# A nanobody interface with bacterial fluorescence recovery protein

The target is bacterial fluorescence recovery protein: MLRDIKWSPSEKKIAREAFNKAHEREMESIKFSLYEKVAAIKKDKDIWELHNYLSERRDQVDSKYDYRYSVLLNVFARLIMEGFLFEDDLVGLSDEKIAIIDKFCSL

The starting nanobody, numbered sequentially along its chain, is: QVQLVESGGGLVQPGRSLRLSCAASGYTISSVGVAWYRQAPGKQRELVASIFYDGGTLYADSVKGRFTISRDNGKNTVYLQMNSLKPEDTAVYYCNVNSFGYWGQGTQVTVSS

The predicted pose of the binder on its target:
Amino acid sequence: MLRDIKWSPSEKKIAREAFNKAHEREMESIKFSLYEKVAAIKKDKDIWELHNYLSERRDQVDSKYDYRYSVLLNVFARLIMEGFLFEDDLVGLSDEKIAIIDKFCSL
Amino acid sequence: QVQLVESGGGLVQPGRSLRLSCAASGYTISSVGVAWYRQAPGKQRELVASIFYDGGTLYADSVKGRFTISRDNGKNTVYLQMNSLKPEDTAVYYCNVNSFGYWGQGTQVTVSS
């Protein structure tokens, strides 16, 4: 079970850094989209569409970035599939953890 | 099985352009990240460009302003537009779904006079 997987101190550091890098990449993507959408405002409804966009992205980010070790390998698999995290960010995790992430990405 | 097919490589003179294609089959790429990597002889594979599931992009410093990654959901294909090509861009180019084990066969790009 993922709940039974052990994390060494060095692995915890790698995981925190990878998690933070992915979050930063996603927030930069949202920030860029925000600038573009603001520049494209022409009608009043565009303002409310921008609000809806940001609300949806906030909900996604809040639910996705879950730093509980029991679910963290699933979180990383999702971030890899979405493109915010790369295998190079995870160098130093055990082969067991990498294999579990890879298996989740194959779904 | 997910399959990725790279195409569009070739021999070109410096300063010219190429457009690489990464066509996916086995699932829809509109909801996943896709990245281009390159590997020159005797060097490690390096990230060139990535497009996130939400359409955001990331570029290696060596290609910023010259290369553009894009996605056409209707064709289930990701493109790498490579402008102002330099001899240092010579490499085999691979596309990847940002997951372990999903590599295309690659397409050779050679920039030489």

All structures and binding effects described here are predicted by computation, and none is measured.

## CDR1 and CDR2 near target M81 to F86

Step 1 makes two nanobody replacements, S to N at position 31 in CDR1 and F to H at position 52 in CDR2. Predicted binding is reduced. In the starting design, S31 only grazes target M81, while F52 lies against target R25, S29, G83 and F84. The variant cannot be placed reliably on the target, and the effects of the two replacements cannot be separated. Both are discarded.

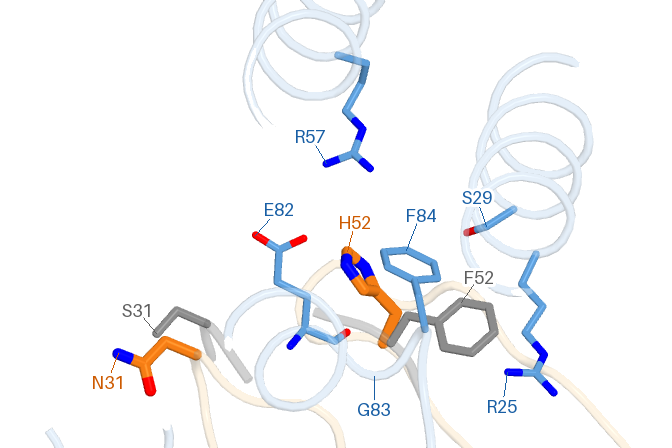
S to N at position 31 and F to H at position 52, near target R25, S29, G83 and F84, with old side chains gray, new ones orange and target residues blue. These views use one predicted model apiece and draw its polar contacts as dashes; the text follows the consensus of the predictions, so the two can differ.

Step 2 replaces S with V at position 50 in CDR2, and predicted binding is improved. Serine touches only target F86, whereas valine also reaches G83. Its small nonpolar side chain probably suits the aromatic ring better than a hydroxyl does. In CDR3, N98 gains contact with target C105, and S99 gains a hydrogen bond to the backbone of target E87. This variant becomes the parent sequence, the best design so far and the basis for further replacements.

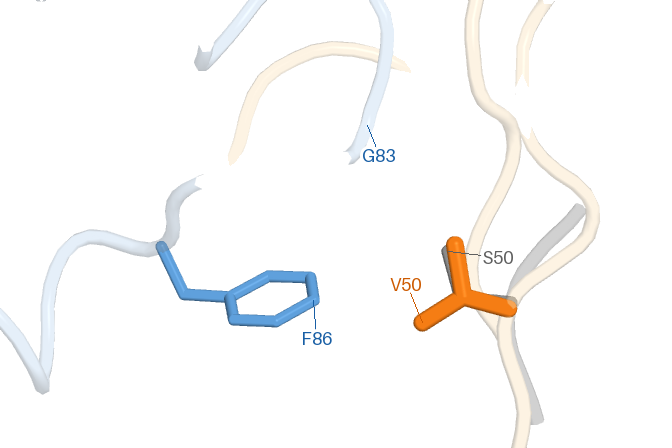
S to V at position 50, beside target G83 and F86.

With F to N at position 52 in step 3, predicted binding is improved. Asparagine keeps the ring's contacts with target G83 and F84 and forms a hydrogen bond to target S29. Nanobody D54 gives up its own bond to S29 and instead touches and hydrogen bonds to the target's Y53, while nanobody S99 loses some contact with target E87. An amide seems well matched to a site offering both a hydroxyl and a surface to rest against. N52 joins the parent sequence.

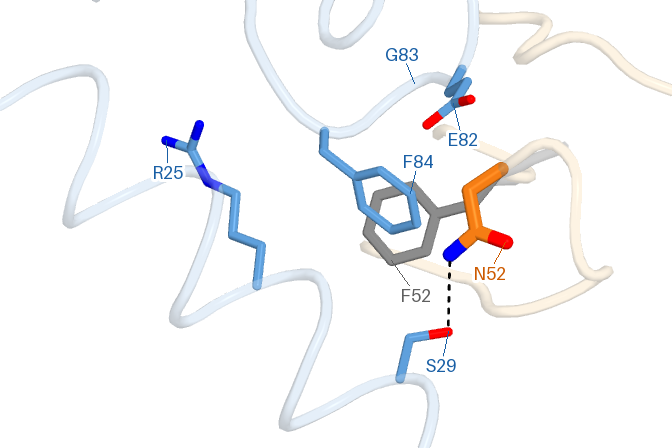
F to N at position 52, with target S29, G83 and F84.

Step 4 tries N to S at position 52, and predicted binding is greatly reduced. Serine retains contact with target F84 but loses G83 and the hydrogen bond to S29. Nanobody D54 also parts from the target's Y53. Polarity alone is apparently insufficient, and the amide's longer reach may matter. The parent sequence keeps N52.

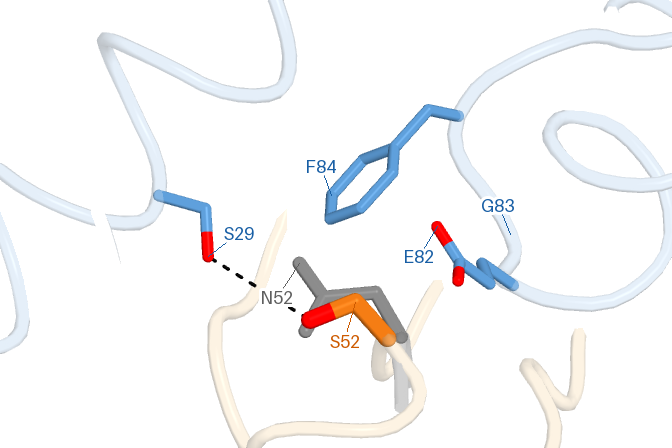
N to S at position 52, with target S29, G83 and F84.

In step 5, V to I at position 50 leaves predicted binding greatly reduced. Valine sits against target G83 and F86, but the isoleucine variant has no dependable modelled arrangement. Since the two side chains differ by a single methylene group, the space may be tightly limited. V50 stays.

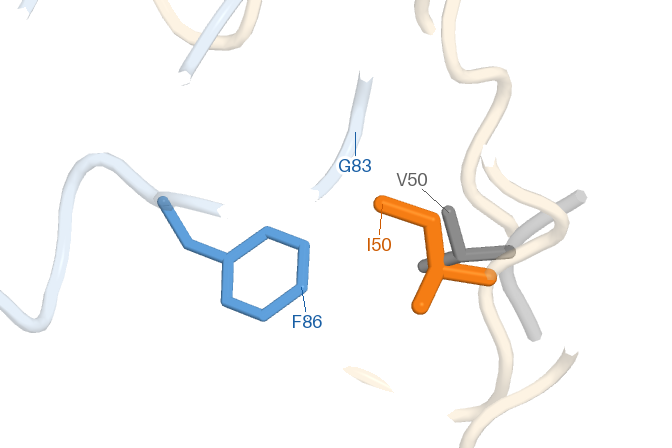
V to I at position 50, beside target G83 and F86.

## The CDR3 tip and the neighbouring loops

Step 6 combines F to L at position 100 with Y to R at position 102, both in CDR3. Predicted binding is improved. In the parent sequence, F100 touches target I80, E87, I98 and D102. Leucine keeps I80, E87 and I98, leaves D102 and reaches L90 and I101. Nanobody N98 gains a hydrogen bond to target D102 and loses contact with M81.

A branched aliphatic side chain plausibly fits this largely aliphatic patch better than a flat ring. Neither residue at nanobody position 102 touches the target consistently, but an indirect effect remains possible, so the credit belongs to the pair. Both are carried forward.

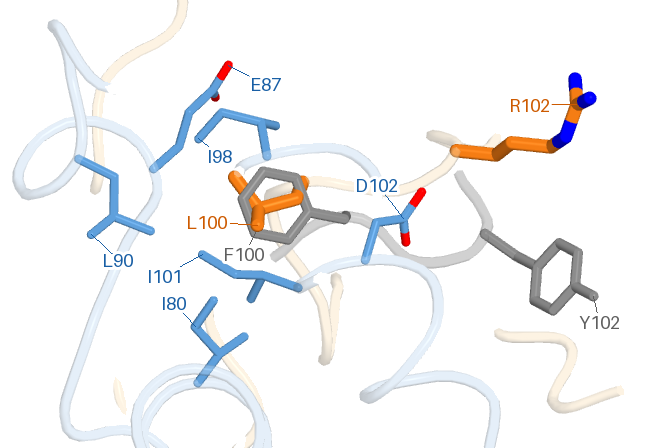
F to L at position 100 and Y to R at position 102, with target I80, E87, L90, I98, I101 and D102.

Step 7 changes Y to G at position 53 in CDR2, and predicted binding is greatly reduced. The nanobody's tyrosine hydrogen bonds to target Q60, rests against E82 and F84, and shares a main-chain hydrogen bond with E82. With glycine, the placement of the nanobody becomes uncertain. Removing the ring and hydroxyl probably costs an anchor and may also loosen the loop. The tyrosine is retained.

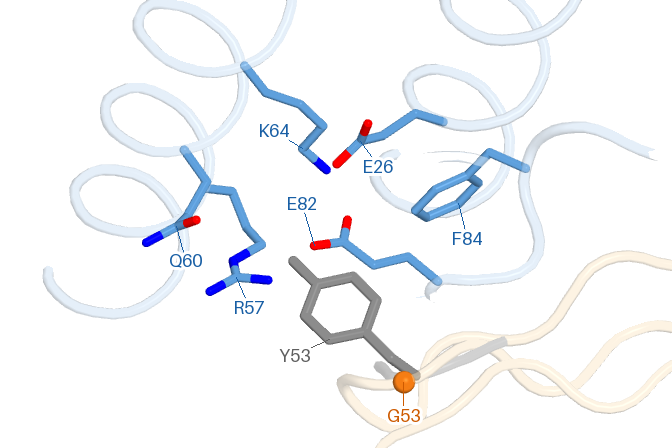
Y to G at position 53, with target Q60, E82 and F84.

For G to A at position 33 in CDR1, step 8, predicted binding is greatly reduced. The backbone of G33 hydrogen bonds to that of target M81, and no trustworthy complex emerges with alanine. Such a close approach may leave no room for even a methyl group, or may need a backbone shape that glycine adopts most easily. G33 remains.

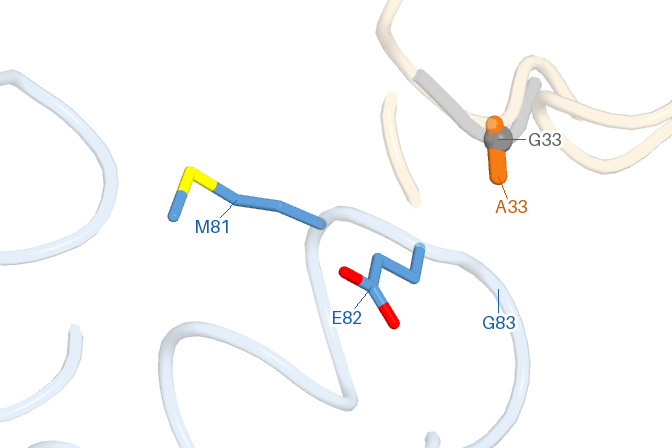
G to A at position 33, beside target M81, E82 and G83.

Step 9 introduces V to E at position 50. Predicted binding is greatly reduced, and the model does not settle on a binding arrangement. Glutamate would put a longer, charged side chain where valine meets target G83 and F86, neither of which offers a compensating charge. Together with the serine and isoleucine results, this suggests a compact nonpolar site. The parent sequence is unchanged.

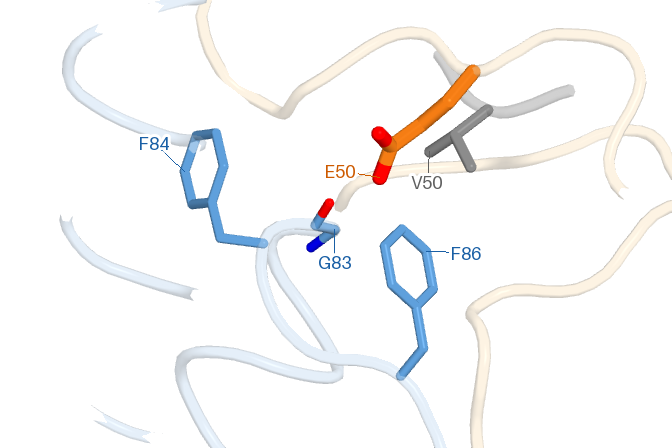
V to E at position 50, near target G83, F84 and F86.

After G to V at position 101 in step 10, predicted binding is reduced. This CDR3 glycine only brushes target D102, and valine adds no more than a faint contact with target I98. The larger changes lie nearby. Nanobody N98 loses its hydrogen bond to target D102, and S99 loses its bond to the backbone of target E87. S99 and the L100 backbone bond to D102 instead, while N98 replaces nanobody V97 against target M81. Valine seems to push the loop into a less favorable arrangement, and it is not kept.

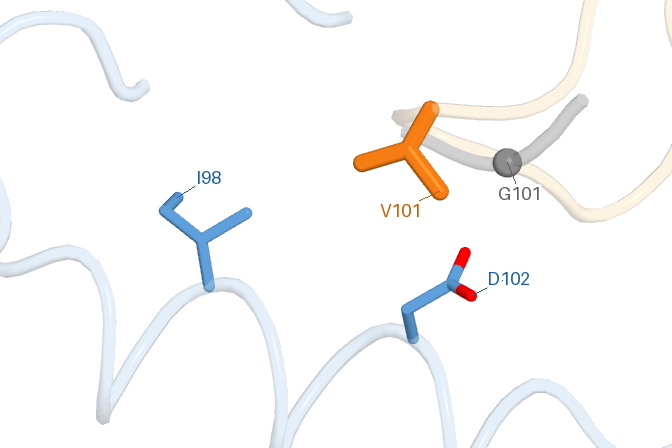
G to V at position 101, near target I98 and D102.

Step 11 pairs V to I at position 32 in CDR1 with L to Q at position 100, and predicted binding is greatly reduced. Isoleucine makes only marginal contact with target M81, against which valine rests. Glutamine touches target D102 in place of I80, E87, L90, I98 and I101, and nanobody N98 loses its bond to D102. A polar amide is probably ill suited to the leucine's patch, although either replacement could contribute. Neither is adopted.

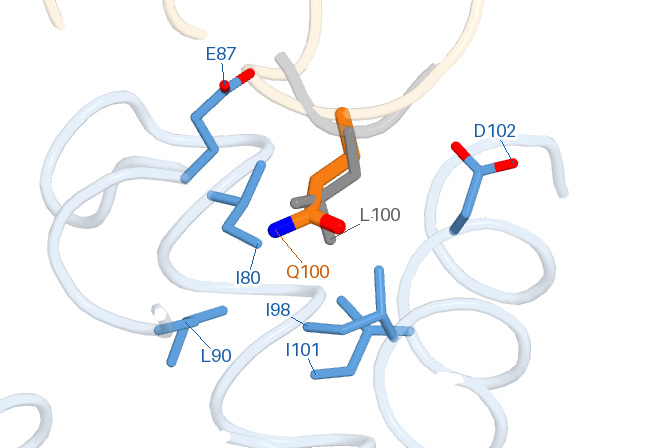
L to Q at position 100, with target I80, L90, I98, I101 and D102.

## Position 52 and the surrounding interface

In step 12, V to S at position 50 accompanies N to S at position 52. Predicted binding is reduced. S50 keeps target F86 but loses G83, and S52 touches G83 and F84 without bonding to S29. Nanobody D54 switches from the target's Y53 back to S29, the backbone of nanobody G56 also bonds to S29, and nanobody L58 meets target F86. These substitute contacts may explain why the predicted loss is smaller than with S52 alone. The parent sequence stands.

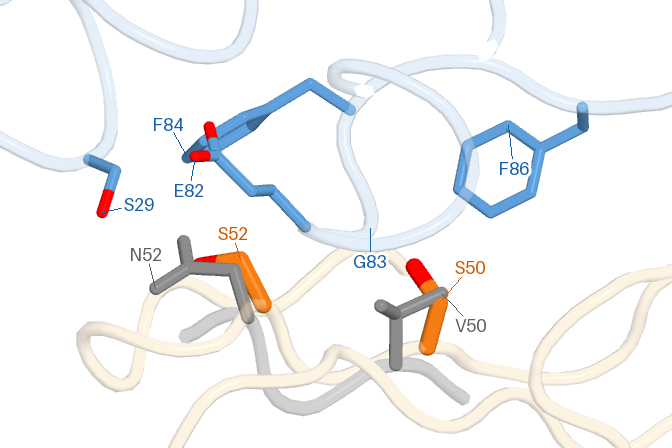
V to S at position 50 and N to S at position 52, with target S29, G83, F84 and F86.

Step 13 couples V to S at position 50 with N to Y at position 52, and predicted binding is greatly reduced. S50 again touches only target F86. Tyrosine spreads across target R25, S29, G83 and F84, much as the original phenylalanine does, but lacks the hydrogen bond to S29. Nanobody D54 again trades the target's Y53 for S29, and L58 meets F86. Comparison with step 12 suggests that, alongside S50, a large ring suits position 52 less well than serine despite its broader contact. The pair is dropped.

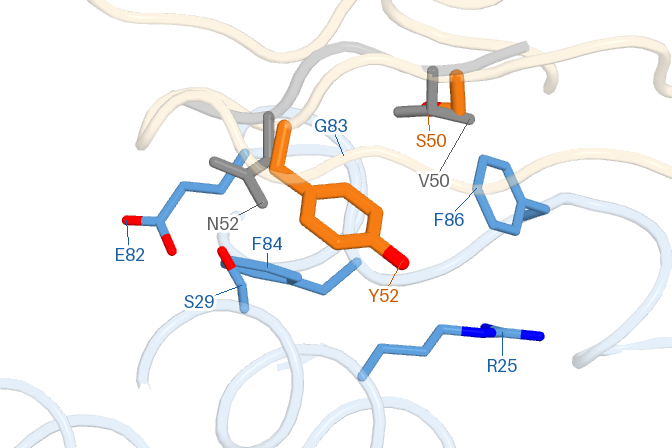
V to S at position 50 and N to Y at position 52, with target R25, S29, G83, F84 and F86.

Step 14 makes G to K at position 33 and N to K at position 52. Predicted binding is greatly reduced, with no reliable placement of the nanobody. Long, charged side chains now occupy the positions that hydrogen bond to target M81 and S29 in the parent sequence. Given the result with alanine, crowding at position 33 could be enough, so little can be concluded about K52. Both are set aside.

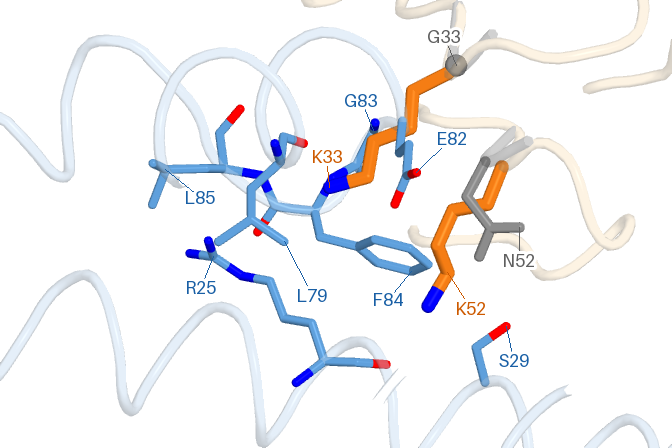
G to K at position 33 and N to K at position 52, laid onto the parent sequence's pose near target S29, E82, G83 and F84.

When step 15 combines N to T at position 52 with L to N at position 100, predicted binding is greatly reduced. The nanobody adopts a different pose. T52 meets target E36 in place of S29, G83 and F84, while N100 leaves the aliphatic patch and only skims target F86. Disturbing both sites together may remove what holds the original orientation. The parent sequence keeps N52 and L100.

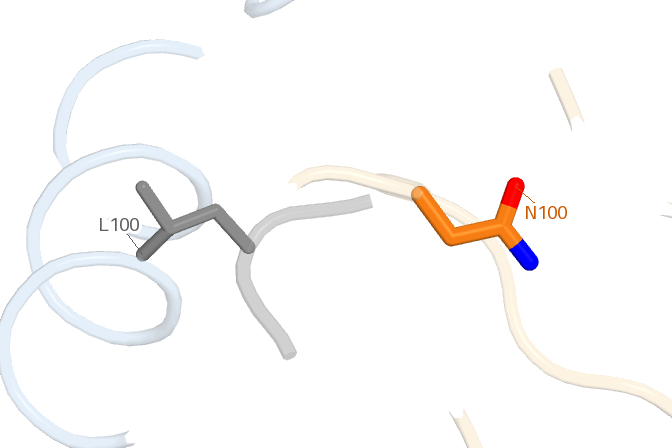
L to N at position 100, with the old nanobody laid onto the new pose and no target residue close enough to be drawn.

## CDR3 beside target D102 and C105

Step 16 replaces N with F at position 98, and predicted binding is greatly reduced. Asparagine touches target I80 and C105 and hydrogen bonds to D102. Phenylalanine cannot form that bond and keeps only a slight contact with C105. Nanobody V97 also loses target M81, S99 loses its bond to target E87, and L100 loses target I98. The bulky ring probably displaces the loop, and it is not carried forward.

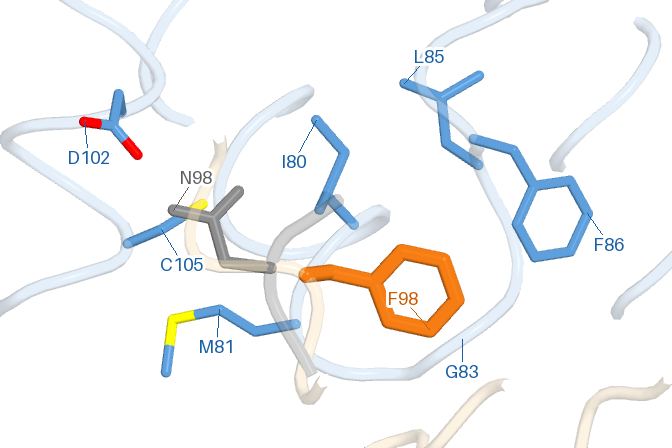
N to F at position 98, with target I80, M81, D102 and C105.

With N to D at position 98 in step 17, predicted binding is reduced. Aspartate is similar in size and still touches target C105, but loses I80. It also replaces a hydrogen bond donor with a negative charge close to target D102, so repulsion is a likely cause. N98 is retained.

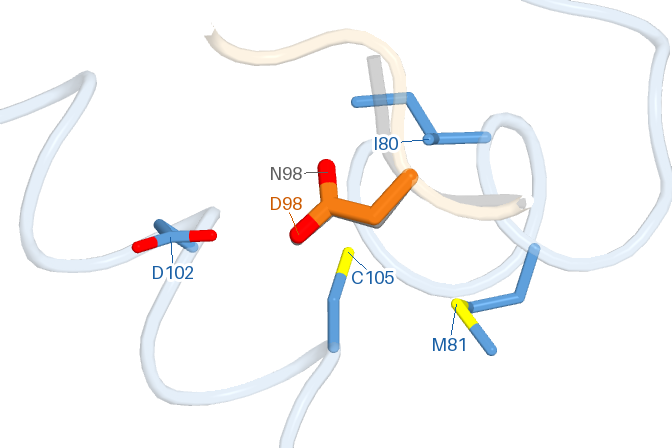
N to D at position 98, with target I80, D102 and C105.

## The interface as a whole

The best design is the parent sequence established in step 6. It carries S to V at position 50, F to N at position 52, F to L at position 100 and Y to R at position 102. Its predicted binding is greatly improved over the starting design, and its interface is modelled with confidence.

Its sequence is: QVQLVESGGGLVQPGRSLRLSCAASGYTISSVGVAWYRQAPGKQRELVAVINYDGGTLYADSVKGRFTISRDNGKNTVYLQMNSLKPEDTAVYYCNVNSLGRWGQGTQVTVSS

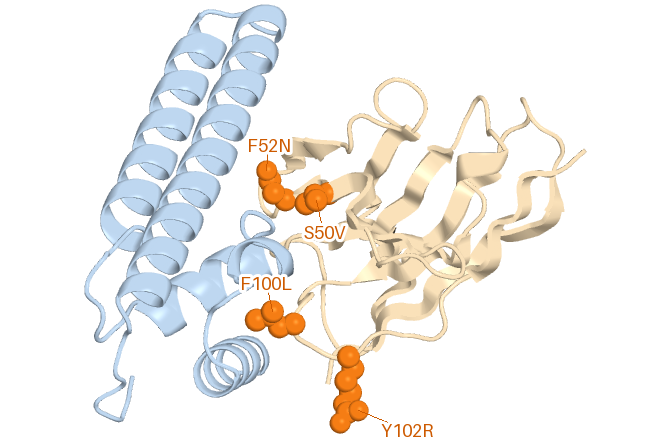
The final complex, with the target pale blue, the nanobody pale orange and side chains that differ from the start shown as orange spheres.

Along target M81 to F86, the predictions favor a close fit: glycine at nanobody position 33, a compact nonpolar valine at 50, an asparagine at 52 that bonds to target S29, and a tyrosine at 53 that reaches target Q60. Nanobody D54 adds a salt bridge to target R57, although it is never varied. In CDR3, they favor a neutral amide at position 98 facing target D102, a glycine at 101, and a leucine at 100 against target I80, L90, I98 and I101, though the evidence for leucine comes only from paired replacements.

The predictions disfavor added bulk at nanobody positions 33, 50, 98 and 101, negative charge at 50 or 98, and removal of the ring at 53. They also weigh against serine or an aromatic ring at 52 and, less certainly, a polar side chain at 100.